Mutating a nanobody against a Hymenobacter DUF2490 domain-containing protein

Target, the DUF2490 domain-containing protein from Hymenobacter: MQKSTPFLWRGTMLLASLMLRMLHPASAQQTPRPAMRSNVSNAWLIFLSDTRLSKRWGIHAEAQVLRSRSSALGCQNVFRAGANYYVVDNLLLTGGYAYSQSALDGGLPGAPEHRLYQQVQLCDTKSRVQLQHRYRLEERWVQVQPGQQFIYLNRMRYQLRLTLPLIGKKLTEGVPFLVGSNEVFLGFGRNENKRLLQQNRAYLGLGYQITKAAAVEIGYLNQLVLPRQESRFEVNENVQFSLCFNPDLRPTASPATH

Starting nanobody, numbered sequentially rather than by an antibody scheme: QVQLVESGGGLVQAGDSLRLSCAASGLTFPRIAVGWFRQAPGREREFVASINPDGRESYGTDSVKGRFAISRDNAKNTMYLQMNSLKPEDTAVYYCAAAIPLVDERDYVYWGQGTQVTVSS

A model of the two together, with the target as the first chain:
């Protein structure tokens, strides 16, 4: 039986405490707010999938649709695909490509962004709590409008995600769960102003495990954005809907599930 | 080719008002975040005001808030900064700037040449 180290426990407790502090309304209100129309909020529709094809290989896919309640902004879409490499049971490496565009109402095309990304995921379970660490490095080519020169940006992301089954000890079919996560965004490189922190996302949600492979979530996302050149924070409050689909298609996996 | 051209600067007395204009070519203001920055001699450039595609406004300091108002005219592809109750501390070169139009990011990547505003006692 592998013993937990004090450093892992202290790190997990510290990150959980930081997530609770970032969900606290007082922390979100320290940033000056712009004058805005009331009741402006966004809806995020998220699809996440890790499809395992063999002992070592799988496919990572994401789709994100951000819809603004202000129709003047329209939508932002992000699509991501990559190859998963399963090193050991709790360590997953991923590399791939993402495409982002703004979908605006009116006559103008969306602004494109191309990304390459590299990702490490570490999973652990303590008692009933599932813990996931995700490190993601992104190389980004962004246009302000279609036809303009691309601007190159680098970004590092770290996410901690905690999942607690509300019934029993494991996330099996039919189990509701509580989920929380926190993600920090660090920018760097030639086109960045050296300030590391660019964004924080704090999420709290409720989920339901529909099948062994499929789950849905609904939650609250507090998004703190630091515009690099404005020296002020923006705080966005979002409702997030997620569909997670993680089938296991290995030849040695049971076709009948369970 | 993207160009941002400021106009409306000049010399005024304390307490006066000025309206700065920023005309764009090669960009379409309804789809981007745009803003004003200023730089006094020997000082770092500072944020003054911005307006998002959805109309959300942001202002830099409390001394600017309530005296300055940002607006835009999408039909003319022009942004404005109305500056009221000007003080000698407002003396600076004022720059128009345009940002990447993403919900989760605001980097100003296009800049105008600047227009001088001088407020005398």
């Amino acid at each position: 039986m592998q013993k937990s180290t004090p450093f892992l426990w202290r790190g997990t407790m510290l990150l959980a405490s930081l997530m609770l502090r970032m969900l606290h309304p007082a922390s979100a209100q320290q940033t000056p707010r712009p004058a805005m129309r009331s009741n402006v909020s966004n809806a995020w529709l998220i699809f996440l999938s890790d499809t395992r094809l063999s002992k070592r290989w799988g496919i990572h896919a994401e789709a994100q649709v951000l819809r603004s309640r202000s129709s003047a902004l329209g939508c932002q879409n992000v699509f991501r695909a990559g190859a998963n490499y399963y090193v050991v049971d709790n360590l997953l490496l991923t590399g791939g490509y993402a495409y982002s565009q703004s979908a605006l109402d009116g006559g103008l095309p969306g602004a494109p962004e191309h990304r390459l990304y590299q990702q490490v995921q570490l999973c652990d379970t303590k008692s009933r709590v599932q813990l996931q660490h995700r490190y993601r490095l992104e190389e980004r080519w962004v246009q302000v409008q279609p036809g303009q020169q691309f601007i190159y940006l680098n970004r590092m992301r770290y996410q901690l995600r905690l999942t607690l089954p509300l019934i029993g000890k494991k996330l099996t079919e039919g189990v509701p769960f509580l989920v929380g996560s926190n993600e920090v965004f660090l920018g760097f490189g030639r086109n960045e102003n050296k300030r590391l922190l660019q964004q924080n996302r704090a999420y709290l949600g409720l989920g339901y495990q529909i099948t062994k492979a499929a789950a849905v979530e609904i939650g609250y996302l507090n998004q703190l954005v630091l515009p690099r050149q404005e020296s002020r924070f923006e705080v966005n409050e979002n409702v997030q809907f997620s569909l997670c689909f993680n089938p296991d298609l290995r030849p040695t996996a049971s076709p009948a599930t369970h | 080719q993207v160009q941002l051209v400021e106009s409306g600067g000049g010399l005024v007395q304390a307490g006066d008002s000025l309206r700065l204009s920023c005309a764009a070519s090669g960009l379409t203001f309804p789809r981007i975040a745009v803003g004003w920055f200023r730089q006094a001699p020997g000082r770092e450039r500072e944020f003054v005001a911005s307006i998002n595609p959805d109309g959300r406004e942001s202002y830099g300091t409390d001394s600017v808030k309530g005296r300055f108002a940002i607006s835009r005219d999408n039909a003319k592809n022009t942004m404005y900064l109305q500056m009221n109750s000007l003080k000698p501390e407002d003396t600076a070169v004022y720059y128009c700037a345009a940002a990447i139009p993403l919900v989760d990011e605001r980097d100003y990547v296009y800049w105008g040449q600047g227009t001088q505003v001088t407020v005398s006692s």

Every structure and binding effect described here is computed, and none is measured.

1. The Y108K variant is predicted to underperform its parent, the best design so far, which here is the starting nanobody. The mutation replaces an aromatic ring in CDR3 with a flexible, positively charged chain. Neither design can be placed reliably on the target, so no particular contact accounts for the decline.

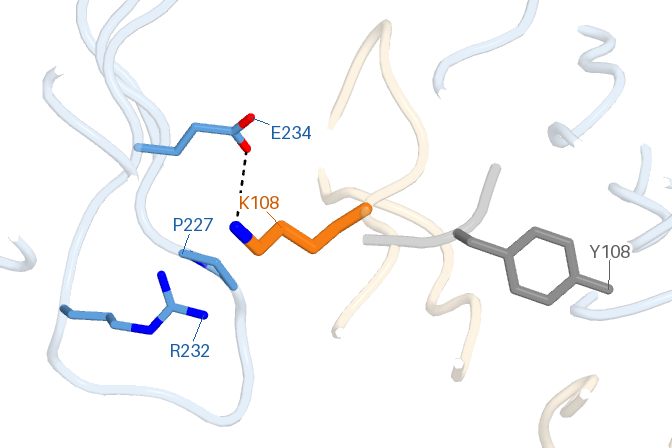
Y108K near target Pro227, Arg232 and Glu234, with the parent laid onto the variant's pose, the old side chain gray, the new one orange and target residues blue. Here and below, any dashes link polar atoms that lie close in one sampled model; the text follows the consensus of the predictions, so the two can differ.

2. S50I is predicted to destabilize the complex. A small hydroxyl side chain in CDR2 becomes a branched hydrocarbon. The binding geometry is uncertain before and after, so we can say only that hydrophobic bulk here does not help.

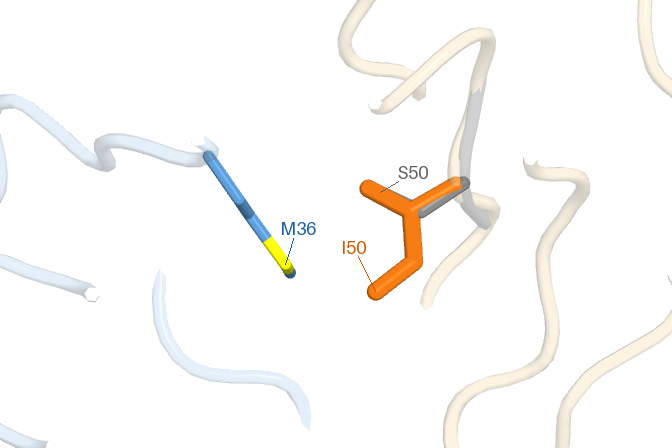
S50I near target Met36, with the parent laid onto the variant's pose.

3. Here we examine L27V/R106Q, and predicted binding is diminished. The pair shortens a hydrophobic side chain in CDR1 and removes a positive charge from CDR3. With no dependable model of the complex, this variant alone cannot tell us which mutation matters.

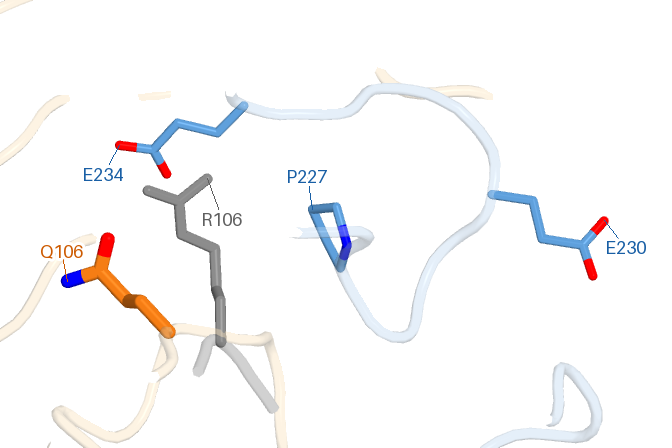
R106Q with target Pro227, Glu230 and Glu234.

4. The L27I/Y108S variant's predicted binding falls short of the parent's. Isoleucine rearranges the branching at CDR1 position 27, while serine keeps a hydroxyl at CDR3 position 108 but gives up the ring. Losing Tyr108 is common to this variant and Y108K, which is suggestive, but the mutations are not separated and the placement remains uncertain.

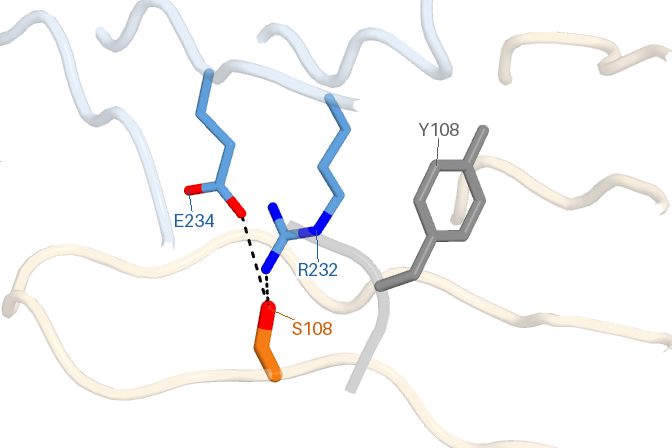
Y108S near target Arg232 and Glu234, with the parent laid onto the variant's pose.

5. L27V alone leaves the predicted stability of the complex about unchanged. There are still no trustworthy contacts to read, but the comparison is useful. Since CDR1 tolerates this valine, the decline in variant 3 probably comes from R106Q.

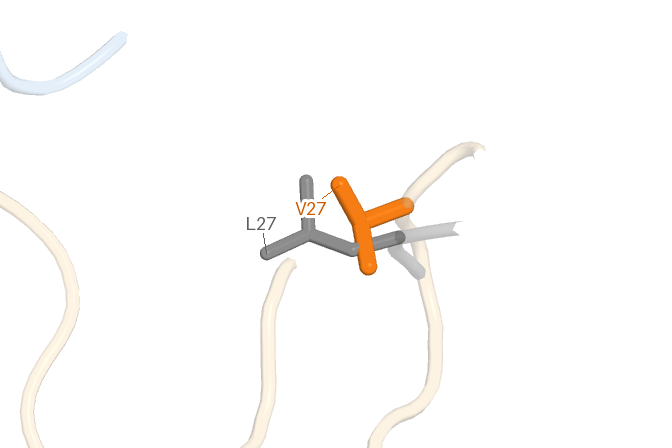
L27V, with the parent laid onto the variant's pose and no target residue close enough to draw.

6. Next is S58K, and predicted binding is essentially unaffected. Lysine adds length and positive charge to CDR2, yet the nanobody still finds no well-defined position on the target. The starting sequence remains the parent.

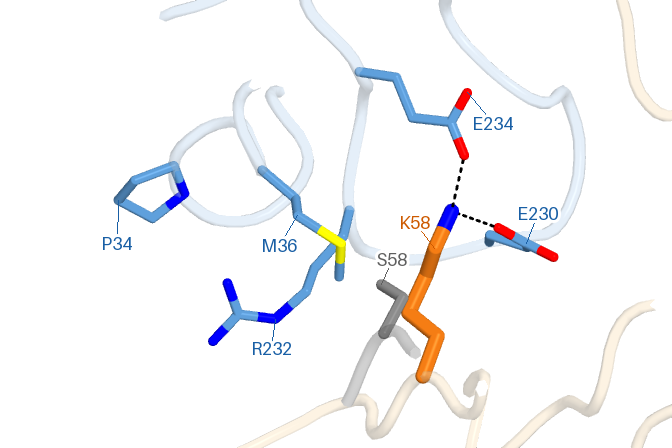
S58K with target Pro34, Met36, Glu230, Arg232 and Glu234.

7. The S50R variant is predicted to outperform the parent. The complex now has a credible geometry, with the nanobody's Arg50 in CDR2 forming salt bridges to target Glu230, in a loop, and Glu234, in a strand. Arginine's long chain and broad, charged tip suit neighboring carboxylates, offering a pairing that neither serine nor isoleucine can make. S50R is carried forward.

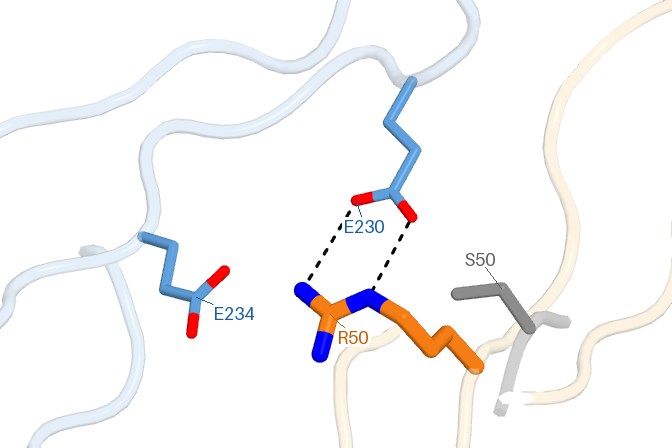
S50R with target Glu230 and Glu234.

8. R106Y leaves the modelled complex about as stable as before. In the parent, Arg106 of CDR3 rests against target Pro227 and forms a salt bridge with Glu234. Tyrosine gives up that bridge but lies against target Ala72, Pro227 and Glu230. Nearby, the nanobody's Val103 exchanges a backbone hydrogen bond to target Gln76 for contact with Gln101. The added packing may offset the lost charge pair, and the parent is retained.

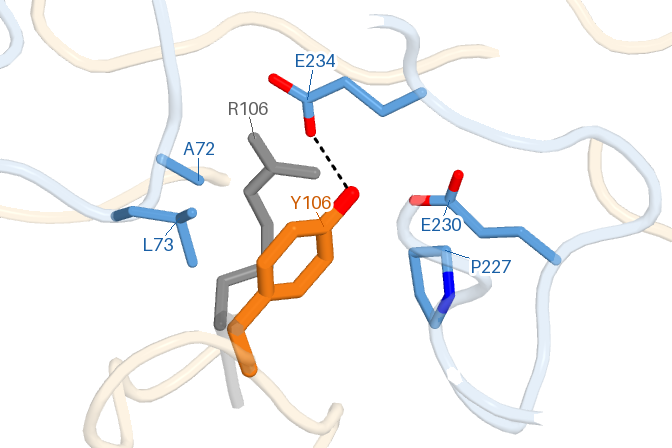
R106Y with target Ala72, Leu73, Pro227, Glu230 and Glu234.

9. Here we examine Y108E/V109F, and predicted binding is greatly diminished. In the parent's CDR3, Tyr108 lies against target Gln229 and Glu230, hydrogen bonding to the first through backbone and also to the second, while Val109 only grazes target Val144. The variant no longer docks reliably. A glutamate beside target Glu230 would plausibly be repelled, but the bulky phenylalanine may share the blame.

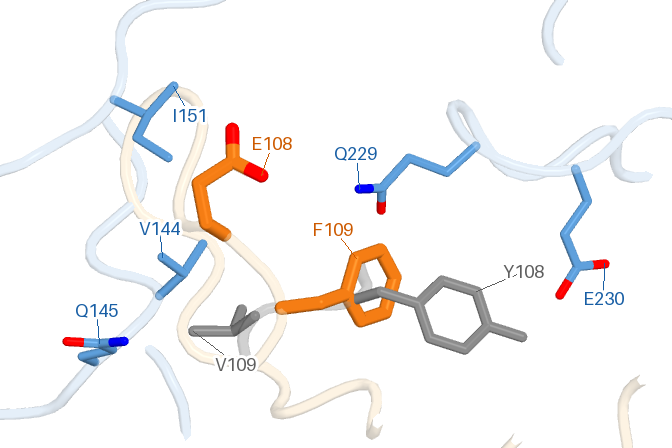
Y108E/V109F laid onto the parent's pose, with target Val144, Gln145, Ile151, Gln229 and Glu230.

10. The D107Y variant's predicted binding surpasses the parent's. Asp107 in CDR3 forms a salt bridge with target Arg228, whereas tyrosine nestles against target Val144, Ile151, Arg228 and Gln229. Covering hydrophobic side chains with a ring appears to be worth more here than the charge pair, and arginine itself offers a good surface for aromatic packing. D107Y joins S50R in the parent.

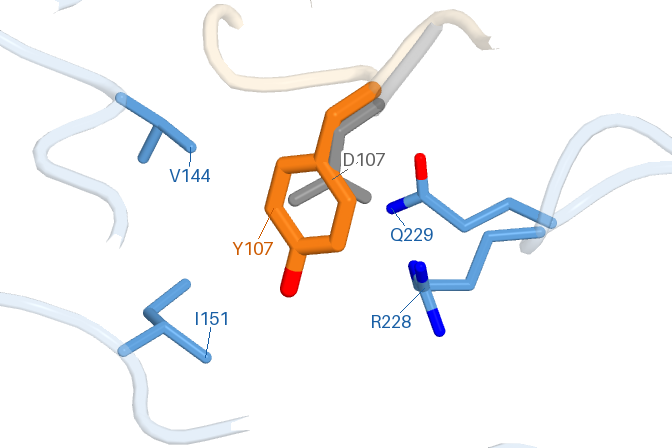
D107Y with target Val144, Ile151, Arg228 and Gln229.

11. N52D/P53I, in CDR2, is predicted to destabilize the complex. Position 52 trades a hydrogen bond to target Glu234 for a salt bridge with Arg37, and Ile53 contacts target Leu73 and Leu104, where proline only brushed Leu73. However, the nanobody repositions. Its Ser58 gains a hydrogen bond to target Arg232 and its Glu105 a salt bridge with Arg155, but Tyr59, Gly60 and Asp62 lose their bonds to target Ser231 and Arg232. Its Arg50 also comes close to the like-charged Arg232. The disrupted hold on this loop probably outweighs the gains.

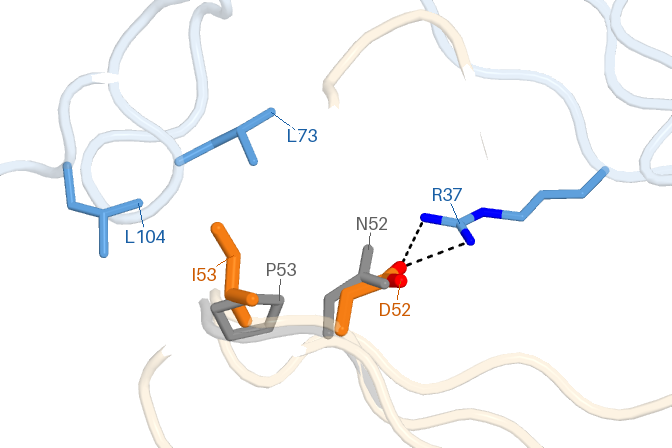
N52D/P53I with target Arg37, Leu73 and Leu104, the parent laid onto the variant's pose.

12. With D54N/E105D, predicted binding is enhanced. The nanobody again changes position. In CDR2, Asp54 scarcely reaches target Ser70, but Asn54 sits against target Asp105 with a backbone-to-backbone hydrogen bond. In CDR3, the nanobody's Glu105 forms salt bridges with target Arg140 and Arg228; the shorter aspartate keeps the Arg228 bridge, hydrogen bonds to that residue's backbone and touches Pro227. The nanobody's Asn52, Pro53 and Pro101 also gain contacts with target Asp105, Gly107 and Ala103, respectively. Neutralizing position 54 may ease the approach to an acidic residue, though neither mutation is tested alone. Both are carried forward.

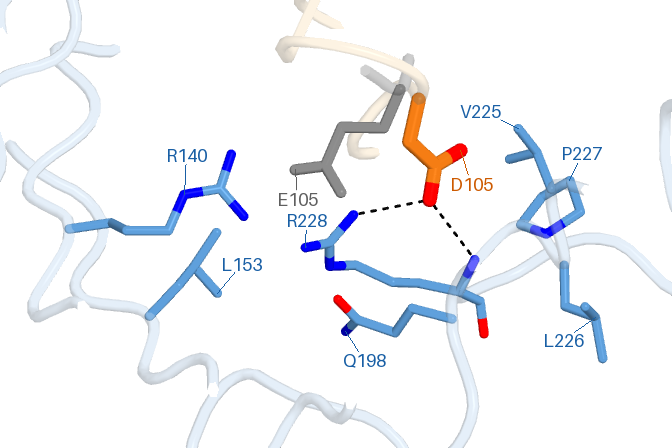
E105D with target Arg140, Leu226, Pro227 and Arg228.

13. The R106Y variant of this new parent is predicted to underperform it. The nanobody's Arg106 now forms salt bridges with both target Glu230 and Glu234, while tyrosine contacts only Ala72. The nanobody's Ile100 and Pro101 gain contacts with target Val142 and Leu73, but its Arg50 loses the Glu234 bridge and its packing against Glu230, and Asn52 leaves target Asp105. A mutation that is neutral in variant 8 thus becomes costly, probably because the arginine does more here and the ring compensates less.

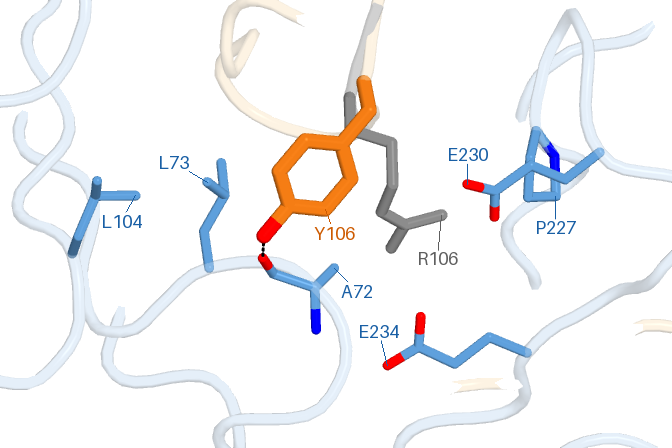
R106Y with target Ala72, Leu73, Leu104, Pro227, Glu230 and Glu234.

14. R50G is predicted to destabilize the complex severely. The nanobody's Arg50 lies against target Glu230 and pairs with both Glu230 and Glu234, whereas glycine makes no lasting contact. As the nanobody moves, its Asn52, Pro53 and Asn54 lose contacts with target Asp105 and Gly107. New bonds from Arg31 in CDR1 to that loop's backbone do not make up the difference. Arg50 therefore seems to position CDR2 as well as supply charge.

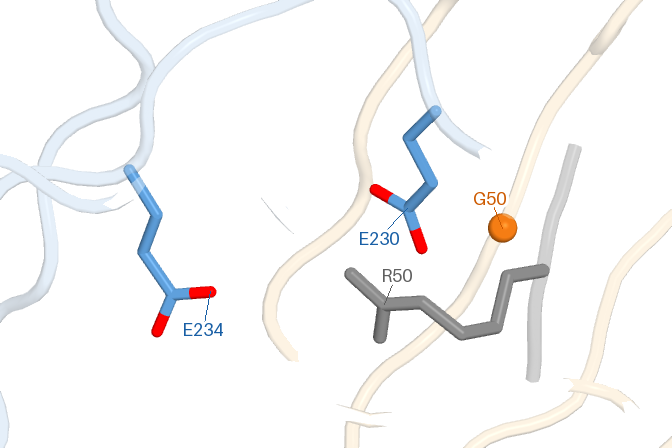
R50G with target Glu230 and Glu234.

15. Here we examine P53V/N54V, and predicted binding is diminished. Both CDR2 valines contact target Ala72, replacing the fit of Pro53 against target Gly107 and the packing and backbone hydrogen bond of Asn54 with target Asp105. The nanobody's Arg31 gains contact with target Leu104, but its Asn52 leaves target Asp105 and its Pro101 leaves target Ser102 and Ala103. Branched side chains may distort this turn, although their separate effects are unknown.

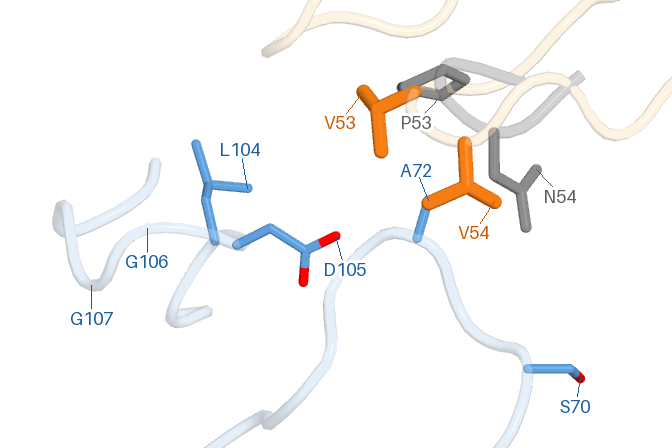
P53V/N54V with target Ser70, Ala72, Leu104, Asp105, Gly106 and Gly107.

16. The V103A variant is predicted to bind better than the parent. In CDR3, Val103 contacts target Val78, while alanine sits against Gln76, and both keep a backbone hydrogen bond to target Ser102. The nanobody's Leu102 loses its own backbone bond to Ser102. The contacts do not clearly explain the gain, though a smaller side chain may fit more easily against these strands. V103A is carried forward.

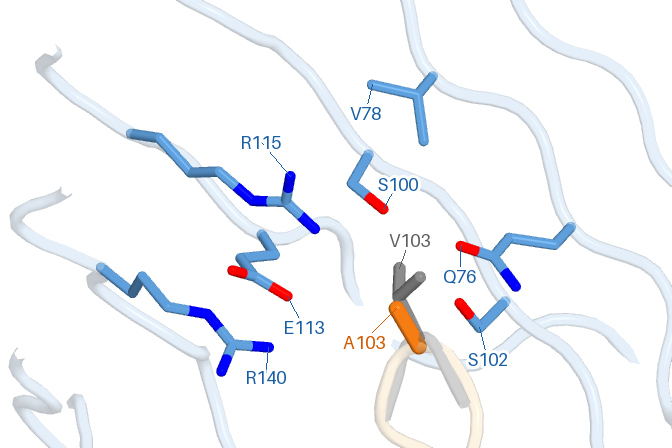
V103A with target Gln76, Val78, Ser100 and Ser102.

17. R50Q is predicted to destabilize the complex greatly. In this parent, the nanobody's Arg50 rests against target Glu230 and forms a salt bridge with it; glutamine holds no persistent contact. The nanobody's Thr28 and Phe47 gain contacts with target Gln145 and Arg232, but Tyr59 and Gly60 lose backbone bonds to target Arg232 and Ser231, and Arg31 leaves target Pro109. Polarity alone seems insufficient without arginine's charge and reach.

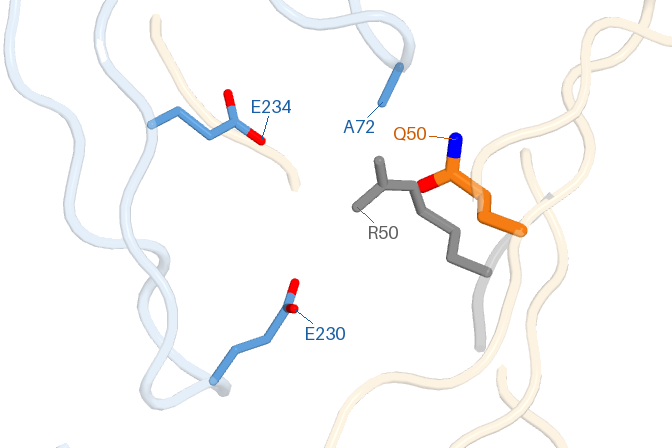
R50Q with target Ala72, Glu230 and Glu234.

The best design overall is variant 16, which carries S50R/D54N/V103A/E105D/D107Y. Its predicted binding is far better than that of the starting nanobody, and its interface is modelled with confidence.

Final nanobody: QVQLVESGGGLVQAGDSLRLSCAASGLTFPRIAVGWFRQAPGREREFVARINPNGRESYGTDSVKGRFAISRDNAKNTMYLQMNSLKPEDTAVYYCAAAIPLADDRYYVYWGQGTQVTVSS

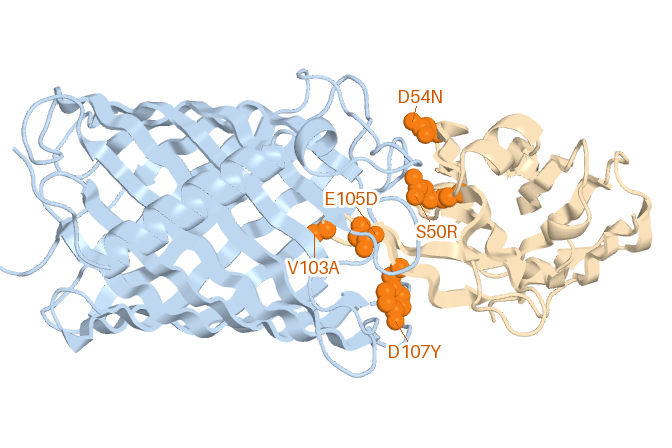
The whole final complex, with the target pale blue, the nanobody pale orange and the side chains that differ from the start as orange spheres.

The predictions favor, above all, a firm hold on the target loop from Pro227 to Arg232 and on nearby Glu234. Arginine at nanobody position 50 pairs with target Glu230, and arginine at 106 pairs with Glu230 and Glu234. The nanobody's Tyr108 lies along target Gln229 and Glu230, while acidic residues at nanobody positions 105 and 62 meet target Arg228 and Arg232.

Elsewhere, the models favor an aromatic ring at nanobody position 107, against target Ile151 and Arg228, and a small side chain at 103, beside target Gln76. The nanobody's Asp104, never varied, bonds to target Gln76, Gln199, Arg201 and Gln223. In CDR2, Asn52, Pro53 and a neutral Asn54 fit the target loop from Leu104 to Gly107, although the evidence for them comes from paired mutations.

The predictions argue against uncharged residues at nanobody position 50, against replacing Tyr108, and against branched hydrophobic residues in the turn at 53 and 54. They also disfavor giving up Arg106 once it engages both glutamates. A new contact is not necessarily a gain when it comes with a looser hold on these target loops.